# A nanobody against a helical face of an HK97 gp10 family protein

The binder covers a helical surface on a phage protein of the HK97 gp10 family from Bacillales, possibly one domain of a longer chain. Two helical stretches form this surface, mixing hydrophobic side chains with charged and polar ones. The binder is a 124-residue nanobody (VHH), numbered sequentially along its chain rather than by an antibody scheme. All structures and effects on binding described here come from computational prediction, not from laboratory measurement.

Target sequence: MSYHSNLSKIVQQMKQNEKNALEAVGLFVTSETKIRAPVDTGRLRSSYRHRVNSGKKNVTIGTDVQYAIFVEKGTRHTRSQPHLTPAIEENQAQIQKIIATQLGRGWT

Starting nanobody: QVQLVESGGGLVQAGDSLTLSCAASGRSIDAFSVGWFRQHPGKEREFVASISASEGSTYYADSVKGRFTISRDDVKNMVYLQMNSLKPEDTAVYYCAAQYAYEPLTTAEQYLYWGQGTQVTVSS

Co-folded model of the target and the binder:
Amino acid sequence: MSYHSNLSKIVQQMKQNEKNALEAVGLFVTSETKIRAPVDTGRLRSSYRHRVNSGKKNVTIGTDVQYAIFVEKGTRHTRSQPHLTPAIEENQAQIQKIIATQLGRGWT
Amino acid sequence: QVQLVESGGGLVQAGDSLTLSCAASGRSIDAFSVGWFRQHPGKEREFVASISASEGSTYYADSVKGRFTISRDDVKNMVYLQMNSLKPEDTAVYYCAAQYAYEPLTTAEQYLYWGQGTQVTVSS
């Protein structure tokens, strides 16, 4: 992937409910990223994917569209249009709720 | 944050058919596994049917298998429950629920987002 962000948690061993939680977070963040992506970049918008890594117990959200980082961060000549970063930062509480739902009672 | 609104409930006679609709707003339903649950008076919600986000895989409770069909239309942001050969024991409040998931989820606690419910009453 050309541009991505990782969501990591300290988990010693991945159980099925933990995998379900990471998949749910991946789907959520990808959906939120697509909403924020500039409309005139339909290829970029549709290209965002997530991937759960069982060994590292994390989820990665990103795209293999080469110009994505320039859209996100801007260039010397173009203003930034952030979409992946705010999808995560603006939704921290909701991400926690999604995780708690998939892991069952006892998470906050 | 997705909002879900059920519609299509009503009073029907045994043997009739009815289609429930679950209209989603605020977010696209395409990333969600969606389920239908029902609640009989004084009882906990019970699973009816679910449909996954990715492949459209479906799962049904044994009590409705062969009579009910869940489907989705992601362009219209709708999920449907076609209920055929209705029986008095199908009388309940029916709820639409959603969660980000690949698989069809069958347990109410797995779902974060819920509609308000629609009453279905089947008279004998």

At the start, the binder's CDR3 places Y100 against target A24, L27, F28 and I98, and Y102 against target E23, L27 and H50. Binder Q110, L112 and Y113 lie along the target stretch from Q94 to Q102. In CDR1, R27 forms a salt bridge with target E32 and rests on I35.

Substitutions are always in the binder. Each candidate is built on, and compared with, the baseline, meaning the best design up to that point.

## CDR3 beside target T101

The first candidate carries S57T in CDR2 and E109G in CDR3, written from here on as S57->T and E109->G, and the modelled interaction is essentially unchanged. Position 57 has no steady target contact with either side chain. E109 only grazes target T101 and R105, and glycine still grazes T101. Binder Y100 loses its packing against target I98 at no evident cost. The starting design remains the baseline.

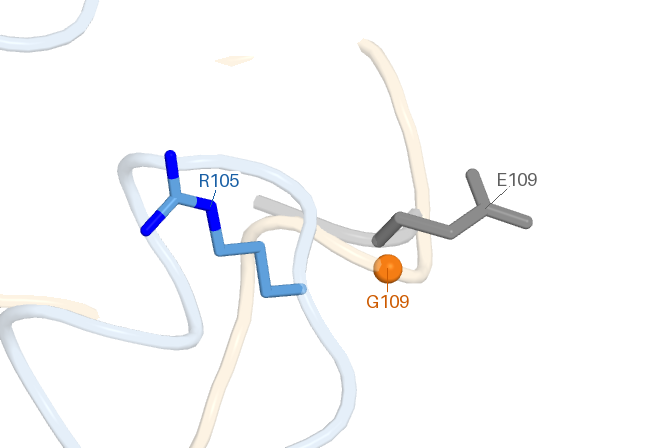
E109->G is shown near target R105, with the old side chain in gray, the new one in orange and target residues in blue. These views use one predicted model apiece and draw its polar contacts as dashes; some don't hold up in repeat predictions, and the text doesn't count them.

Q99->M with E109->G gives a better predicted binder. Where glutamine only brushes target T101 and Q102, methionine packs against both and against I98, while G109 stays marginal. A flexible, nonpolar side chain plausibly suits this partly hydrophobic surface, although methionine is not tested alone. Both substitutions enter the baseline.

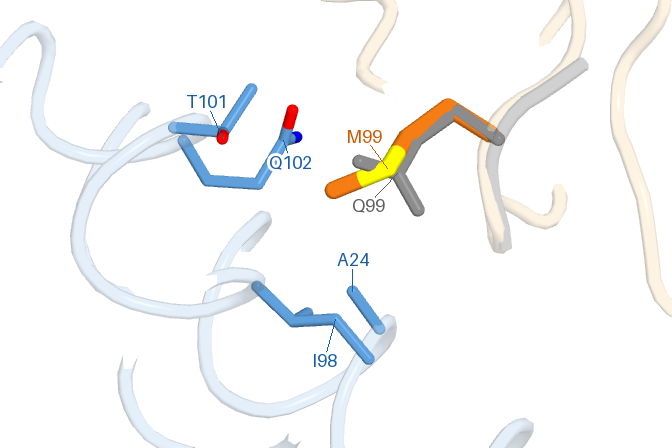
Q99->M is shown with target A24, I98, T101 and Q102.

## CDR1 and the tyrosines of CDR3

R27->L with A31->P is far inferior by the score, and the model cannot place the binder with confidence. Leucine has no charge to replace the arginine's salt bridge with target E32. Proline, at a position that lightly touches target L27, may also constrain CDR1 unfavorably. The baseline stays.

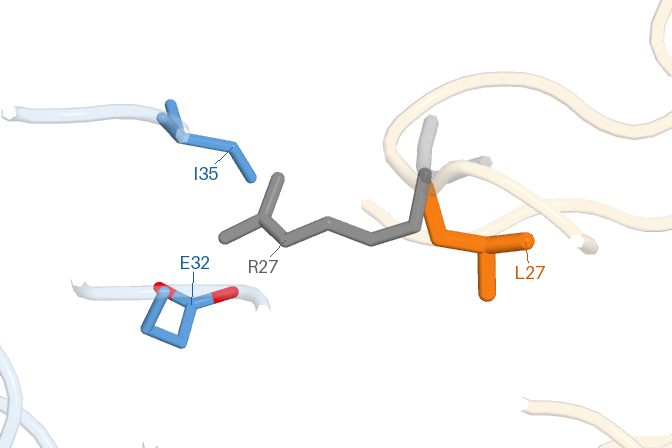
R27->L is shown with target E32 and I35.

R27->H with Y100->F underperforms in silico by a wide margin. Phenylalanine keeps the tyrosine's packing against target A24, L27, F28 and I98. Histidine, shorter than arginine and mostly uncharged, loses the salt bridge and merely skims target S31, E32 and I35. The visible damage is at binder position 27, but the missing tyrosine hydroxyl may matter too. Neither substitution is kept.

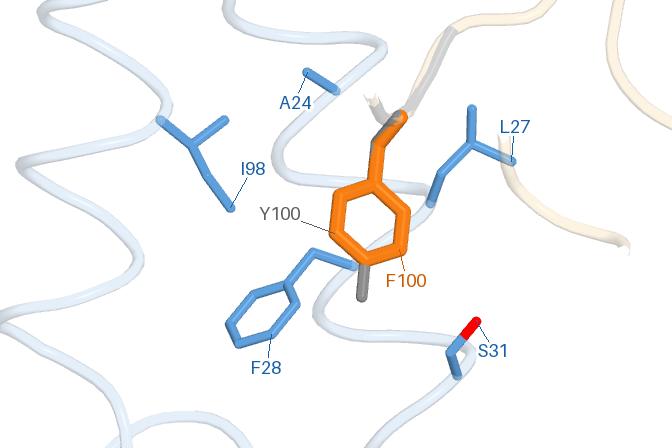
Y100->F is shown with target A24, L27, F28, S31 and I98.

With Y100->G and Y102->F, the modelled interaction gets much weaker and no reliable binding position emerges. Glycine removes the whole ring that covers the hydrophobic patch around target L27 and F28, which seems the larger disturbance. Phenylalanine retains a ring at the site facing target E23, L27 and H50. The pair is dropped.

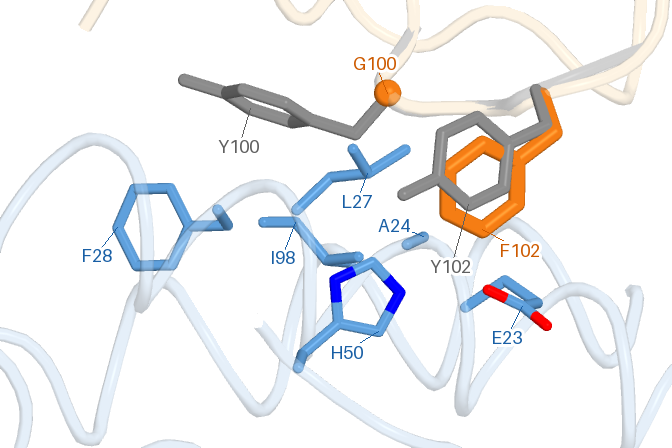
Y102->F and Y100->G are laid onto the earlier design's pose, with target E23, A24, L27, F28, H50 and I98.

A31->S with Y102->S outperforms the baseline in silico. Binder S31 packs against target L27, which alanine hardly reaches. Binder S102 gives up the tyrosine's packing on target E23, L27 and H50 and forms a hydrogen bond to E23. A small hydroxyl side chain may fit this acidic edge better than a ring, though the gain belongs to the pair. Both serines are carried forward, joining M99 and G109.

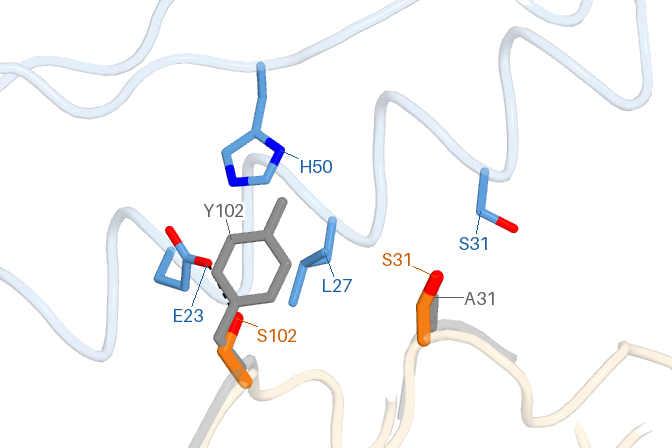
Y102->S and A31->S are shown with target E23, L27, S31 and H50.

## The hydrophobic patch and its rim

Y100->L with L112->G is a much poorer predicted binder, with no dependable placement on the target. In the new baseline, Y100 packs against target A24, L27 and F28, while L112 lightly touches target Q94, K97, I98 and T101. Leucine lacks the tyrosine's broad, flat face and glycine has no side chain, so hydrophobic cover probably shrinks at both sites. The baseline stands.

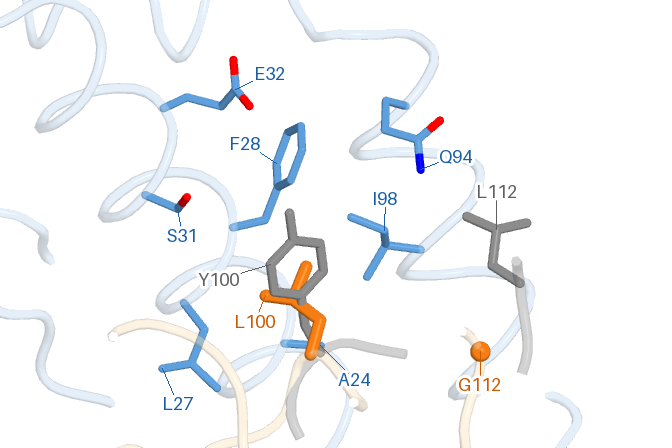
Y100->L and L112->G are shown with target A24, L27, F28, S31, E32, Q94 and I98.

For M99->L with S102->K, the score is far inferior. Lysine packs against target E23 and forms a salt bridge with it, but leucine only grazes target T101 and Q102, losing the methionine's packing on I98 and T101. Binder S31 also loses its packing on target L27, and binder Q110 its backbone hydrogen bond to target Q102. The new charge pair apparently cannot offset these losses, and the candidate is set aside.

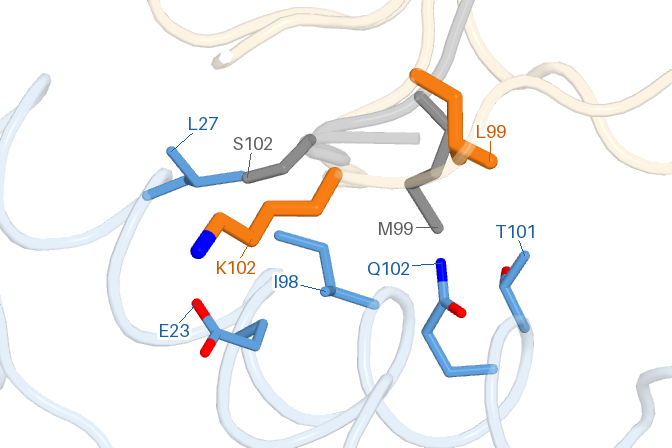
M99->L and S102->K are shown with target E23, L27, I98, T101 and Q102.

Y100->W with Y111->T makes the modelled interaction much weaker. Tryptophan keeps the tyrosine's partners, adds target S31 and I98, and makes a backbone hydrogen bond to target Q102. Position 111 grazes target T101 before and after. Binder R27 gains a hydrogen bond to target S31, and L112 packs on target K97 and T101. However, binder R27, S31 and Q110 lose their respective contacts with target I35, L27 and Q102. The larger ring may displace its neighbors, or Y111 may support the loop. Neither change is retained.

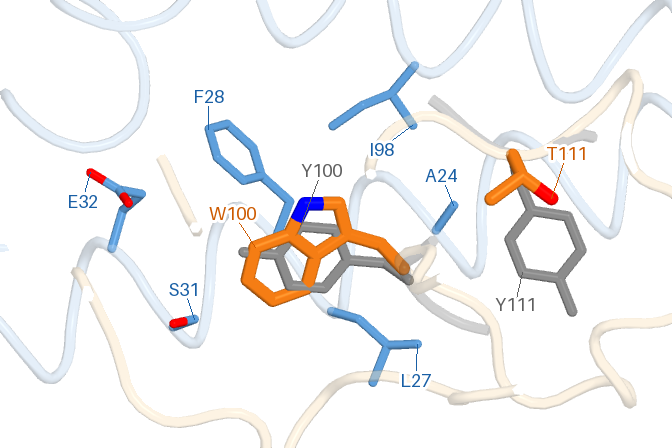
Y100->W and Y111->T are shown with target A24, L27, F28, S31, E32 and I98.

S31->A with M99->V falls far below the baseline in silico. Alanine only brushes target L27 and S31. Valine, short and branched, leaves target I98 and T101 and just reaches Q102, and new packing of binder L112 on T101 does not compensate. As with leucine, the result suggests that position 99 benefits from methionine's reach, so the baseline keeps both its residues.

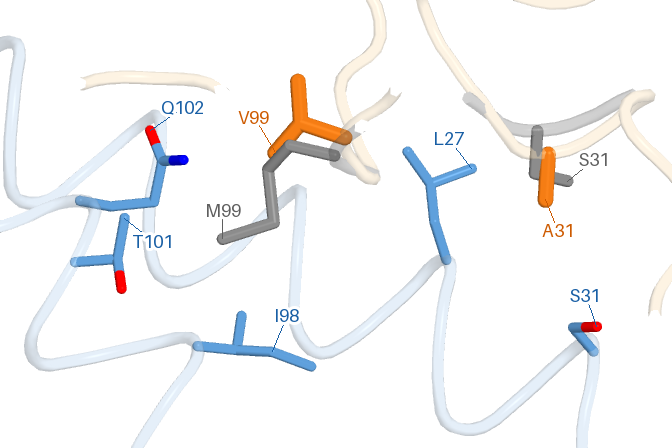
M99->V and S31->A are shown with target L27, S31, I98, T101 and Q102.

## The C-terminal side of CDR3

G109->F with Y113->L is far inferior by the score. Despite its size, phenylalanine touches target T101 as lightly as glycine does. Leucine cannot reproduce the hydrogen bond from Y113 to target Q94 and finds no steady partner. The candidate thus loses a polar contact without gaining packing, and it is not adopted.

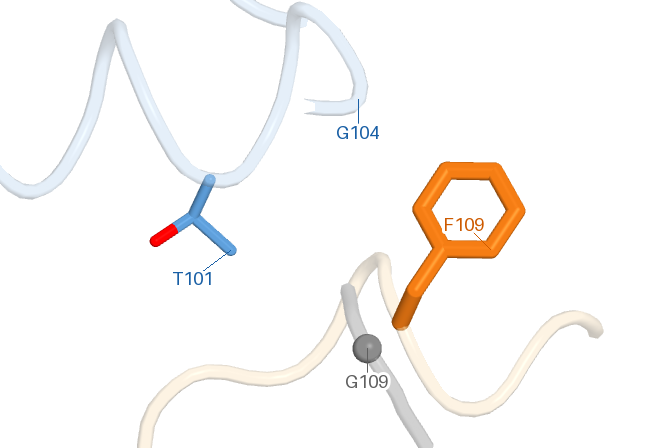
G109->F is shown with target T101 and G104.

A much poorer predicted binder also results from Y111->W with Y113->D, for which the model settles on no trustworthy arrangement. Aspartate is probably too short to stand in for the tyrosine at target Q94. Tryptophan adds bulk where Y111 only skims target T101, possibly disturbing the loop. The baseline is unchanged.

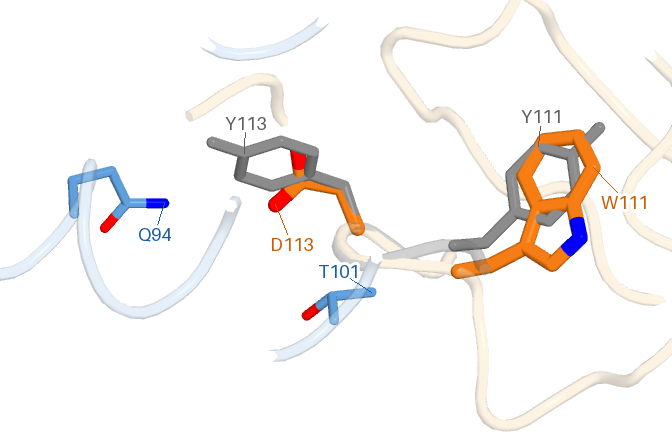
Y113->D and Y111->W are laid onto the earlier design's pose, with target Q94 and T101.

G56->S in CDR2 with G109->A scores about level with the baseline. Position 56 has no steady target contact either way, and alanine grazes target T101 as glycine does. Binder L112 packs more closely on target K97 and I98, without a clear benefit. These peripheral positions seem to tolerate small side chains, but neither change is carried forward.

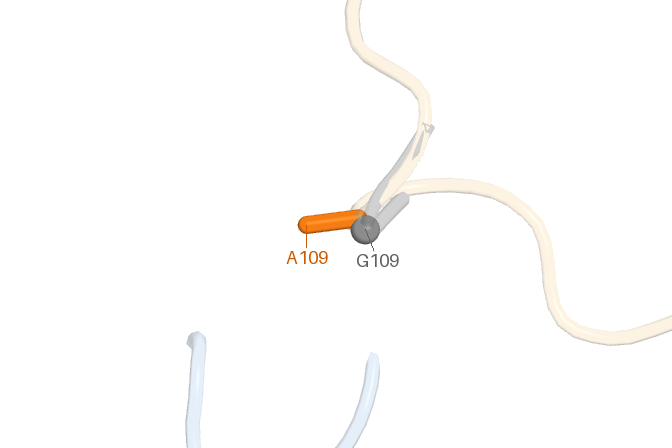
G109->A is shown with no target residue close enough to be drawn.

With Q110->R and L112->K, the modelled interaction weakens sharply and the binder's position becomes uncertain. The hydrogen bond from Q110 to target Q102 involves the backbone, so the side-chain change need not break it directly. Lysine, however, brings a positive charge near target K97 and nonpolar I98, and repulsion or lost hydrophobic contact may contribute. The pair is discarded.

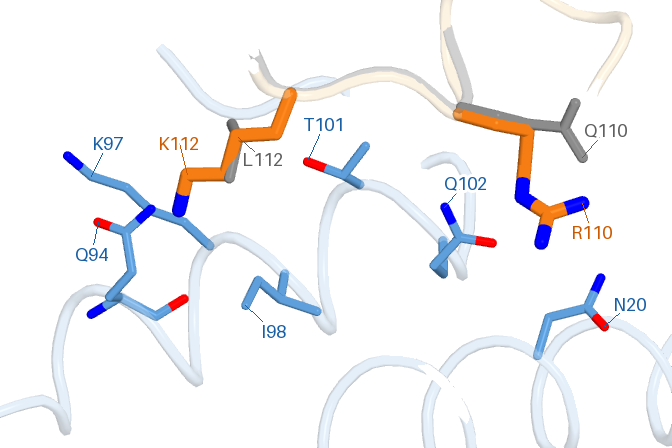
Q110->R and L112->K are laid onto the earlier design's pose, with target N20, Q94, K97, I98, T101 and Q102.

## Contacts across both helical stretches

Y100->N with G109->L strongly underperforms in silico and yields no credible docked structure. Small, polar asparagine is an unlikely match for target A24, L27 and F28. Leucine adds bulk at a position that only brushes target T101, and its share of the loss is unknown. The baseline holds.

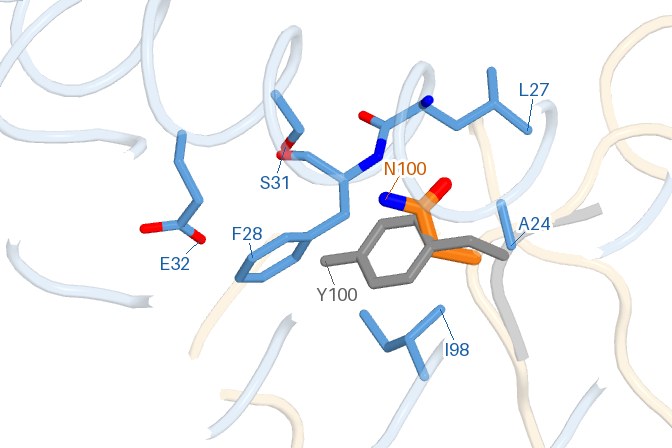
Y100->N is laid onto the earlier design's pose, with target A24, L27, F28, S31, E32 and I98.

Y100->F with Y111->L is a far poorer predicted binder, and the nanobody shifts on the target. Phenylalanine keeps target L27 and F28 but trades A24 for S31. L111 packs on target K97, I98 and T101, where tyrosine only skims T101. Binder R27 gains a hydrogen bond to target S31, and binder E103 packs on target N20 and forms a salt bridge with R105. Meanwhile, M99 loses its packing and S102 its hydrogen bond to target E23. The new contacts seem a poor exchange, and the baseline stays.

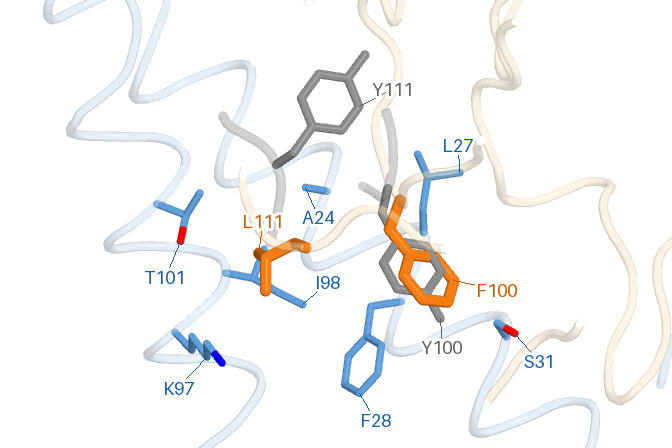
Y100->F and Y111->L are shown with target A24, L27, F28, S31, K97, I98 and T101.

L105->H with Y111->S is much inferior by the score, with no confident placement. Binder L105 and Y111 only graze target Q102 and T101, respectively, so lost contacts do not explain the result. These residues may help shape CDR3, and both remain in the baseline.

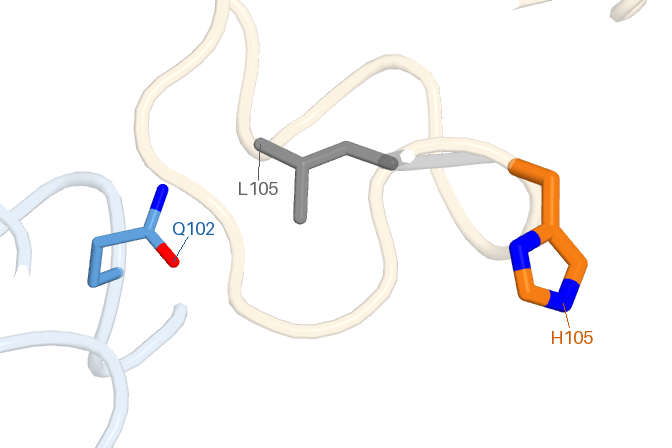
L105->H is laid onto the earlier design's pose, with target Q102.

After R27->I and L112->N, the modelled interaction is far weaker and the binding position is unresolved. Isoleucine could in principle suit target I35, but it cannot pair with E32. Asparagine also puts a polar group where leucine lies near target I98. Either could contribute, and neither is kept.

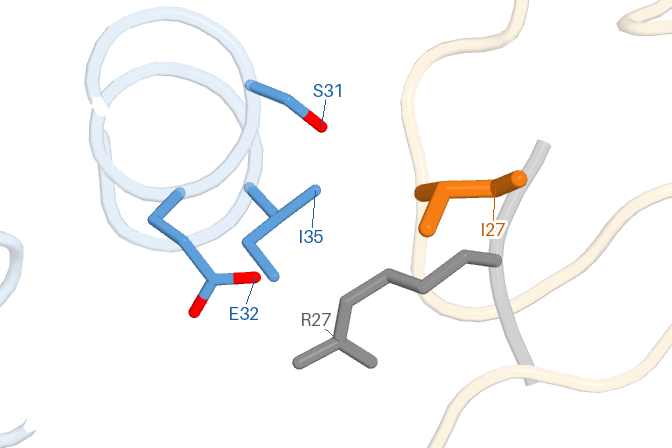
R27->I is shown with target S31, E32 and I35.

S31->G with L112->M underperforms in silico, plainly but not drastically. Methionine turns the leucine's light touches into packing on target K97, I98 and T101. Glycine loses the serine's packing on target L27, and binder M99 loses its packing on target T101, perhaps because the two methionines compete for that surface. The baseline is retained.

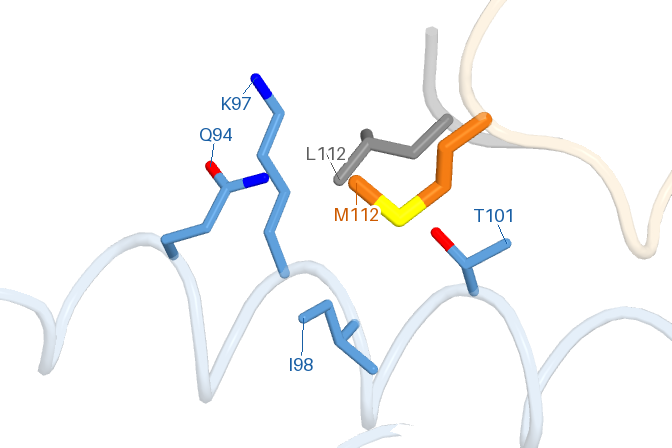
L112->M is shown with target Q94, K97, I98 and T101.

## What the predictions favor on this surface

The best design carries A31->S, Q99->M, Y102->S and E109->G. It is a far better predicted binder than the start, although confidence in its modelled interface is only moderate.

Final nanobody: QVQLVESGGGLVQAGDSLTLSCAASGRSIDSFSVGWFRQHPGKEREFVASISASEGSTYYADSVKGRFTISRDDVKNMVYLQMNSLKPEDTAVYYCAAMYASEPLTTAGQYLYWGQGTQVTVSS

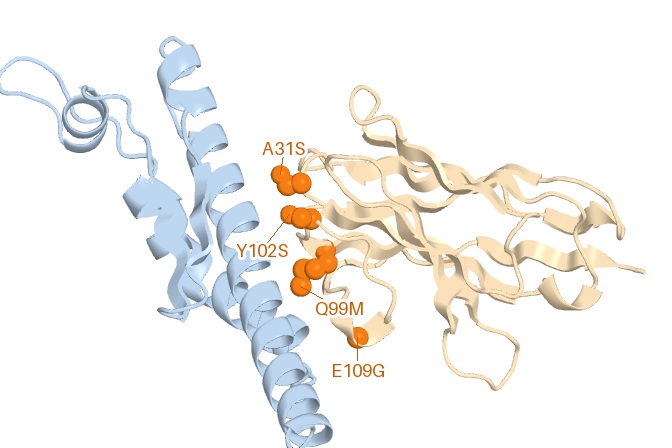
The whole final complex is shown with the target in pale blue, the binder in pale orange and the side chains that differ from the start as orange spheres.

Because substitutions come in pairs, preferences at single positions are inferences. The predictions favor a hydrophobic center, with binder Y100 on target A24, L27 and F28 and a long, unbranched M99 on target I98 and T101. No candidate that replaces Y100 holds up, even with another aromatic residue.

Around that center, they favor binder R27 for its salt bridge to target E32 and packing on I35, a small S31 against target L27, and S102 for a hydrogen bond to target E23. Binder Y113 hydrogen-bonds to target Q94, and Q110 makes a backbone hydrogen bond to target Q102. In the final model, framework Q1 also hydrogen-bonds to target N91.

Binder positions 56, 57 and 109 appear tolerant of small residues, whereas L105, Y111 and L112 are best kept despite their light contacts. The predictions argue against removing the charge at binder position 27, shortening the side chain at 99, placing polar or charged residues at 112, and adding contacts at the expense of those that already hold the binder across both helical stretches.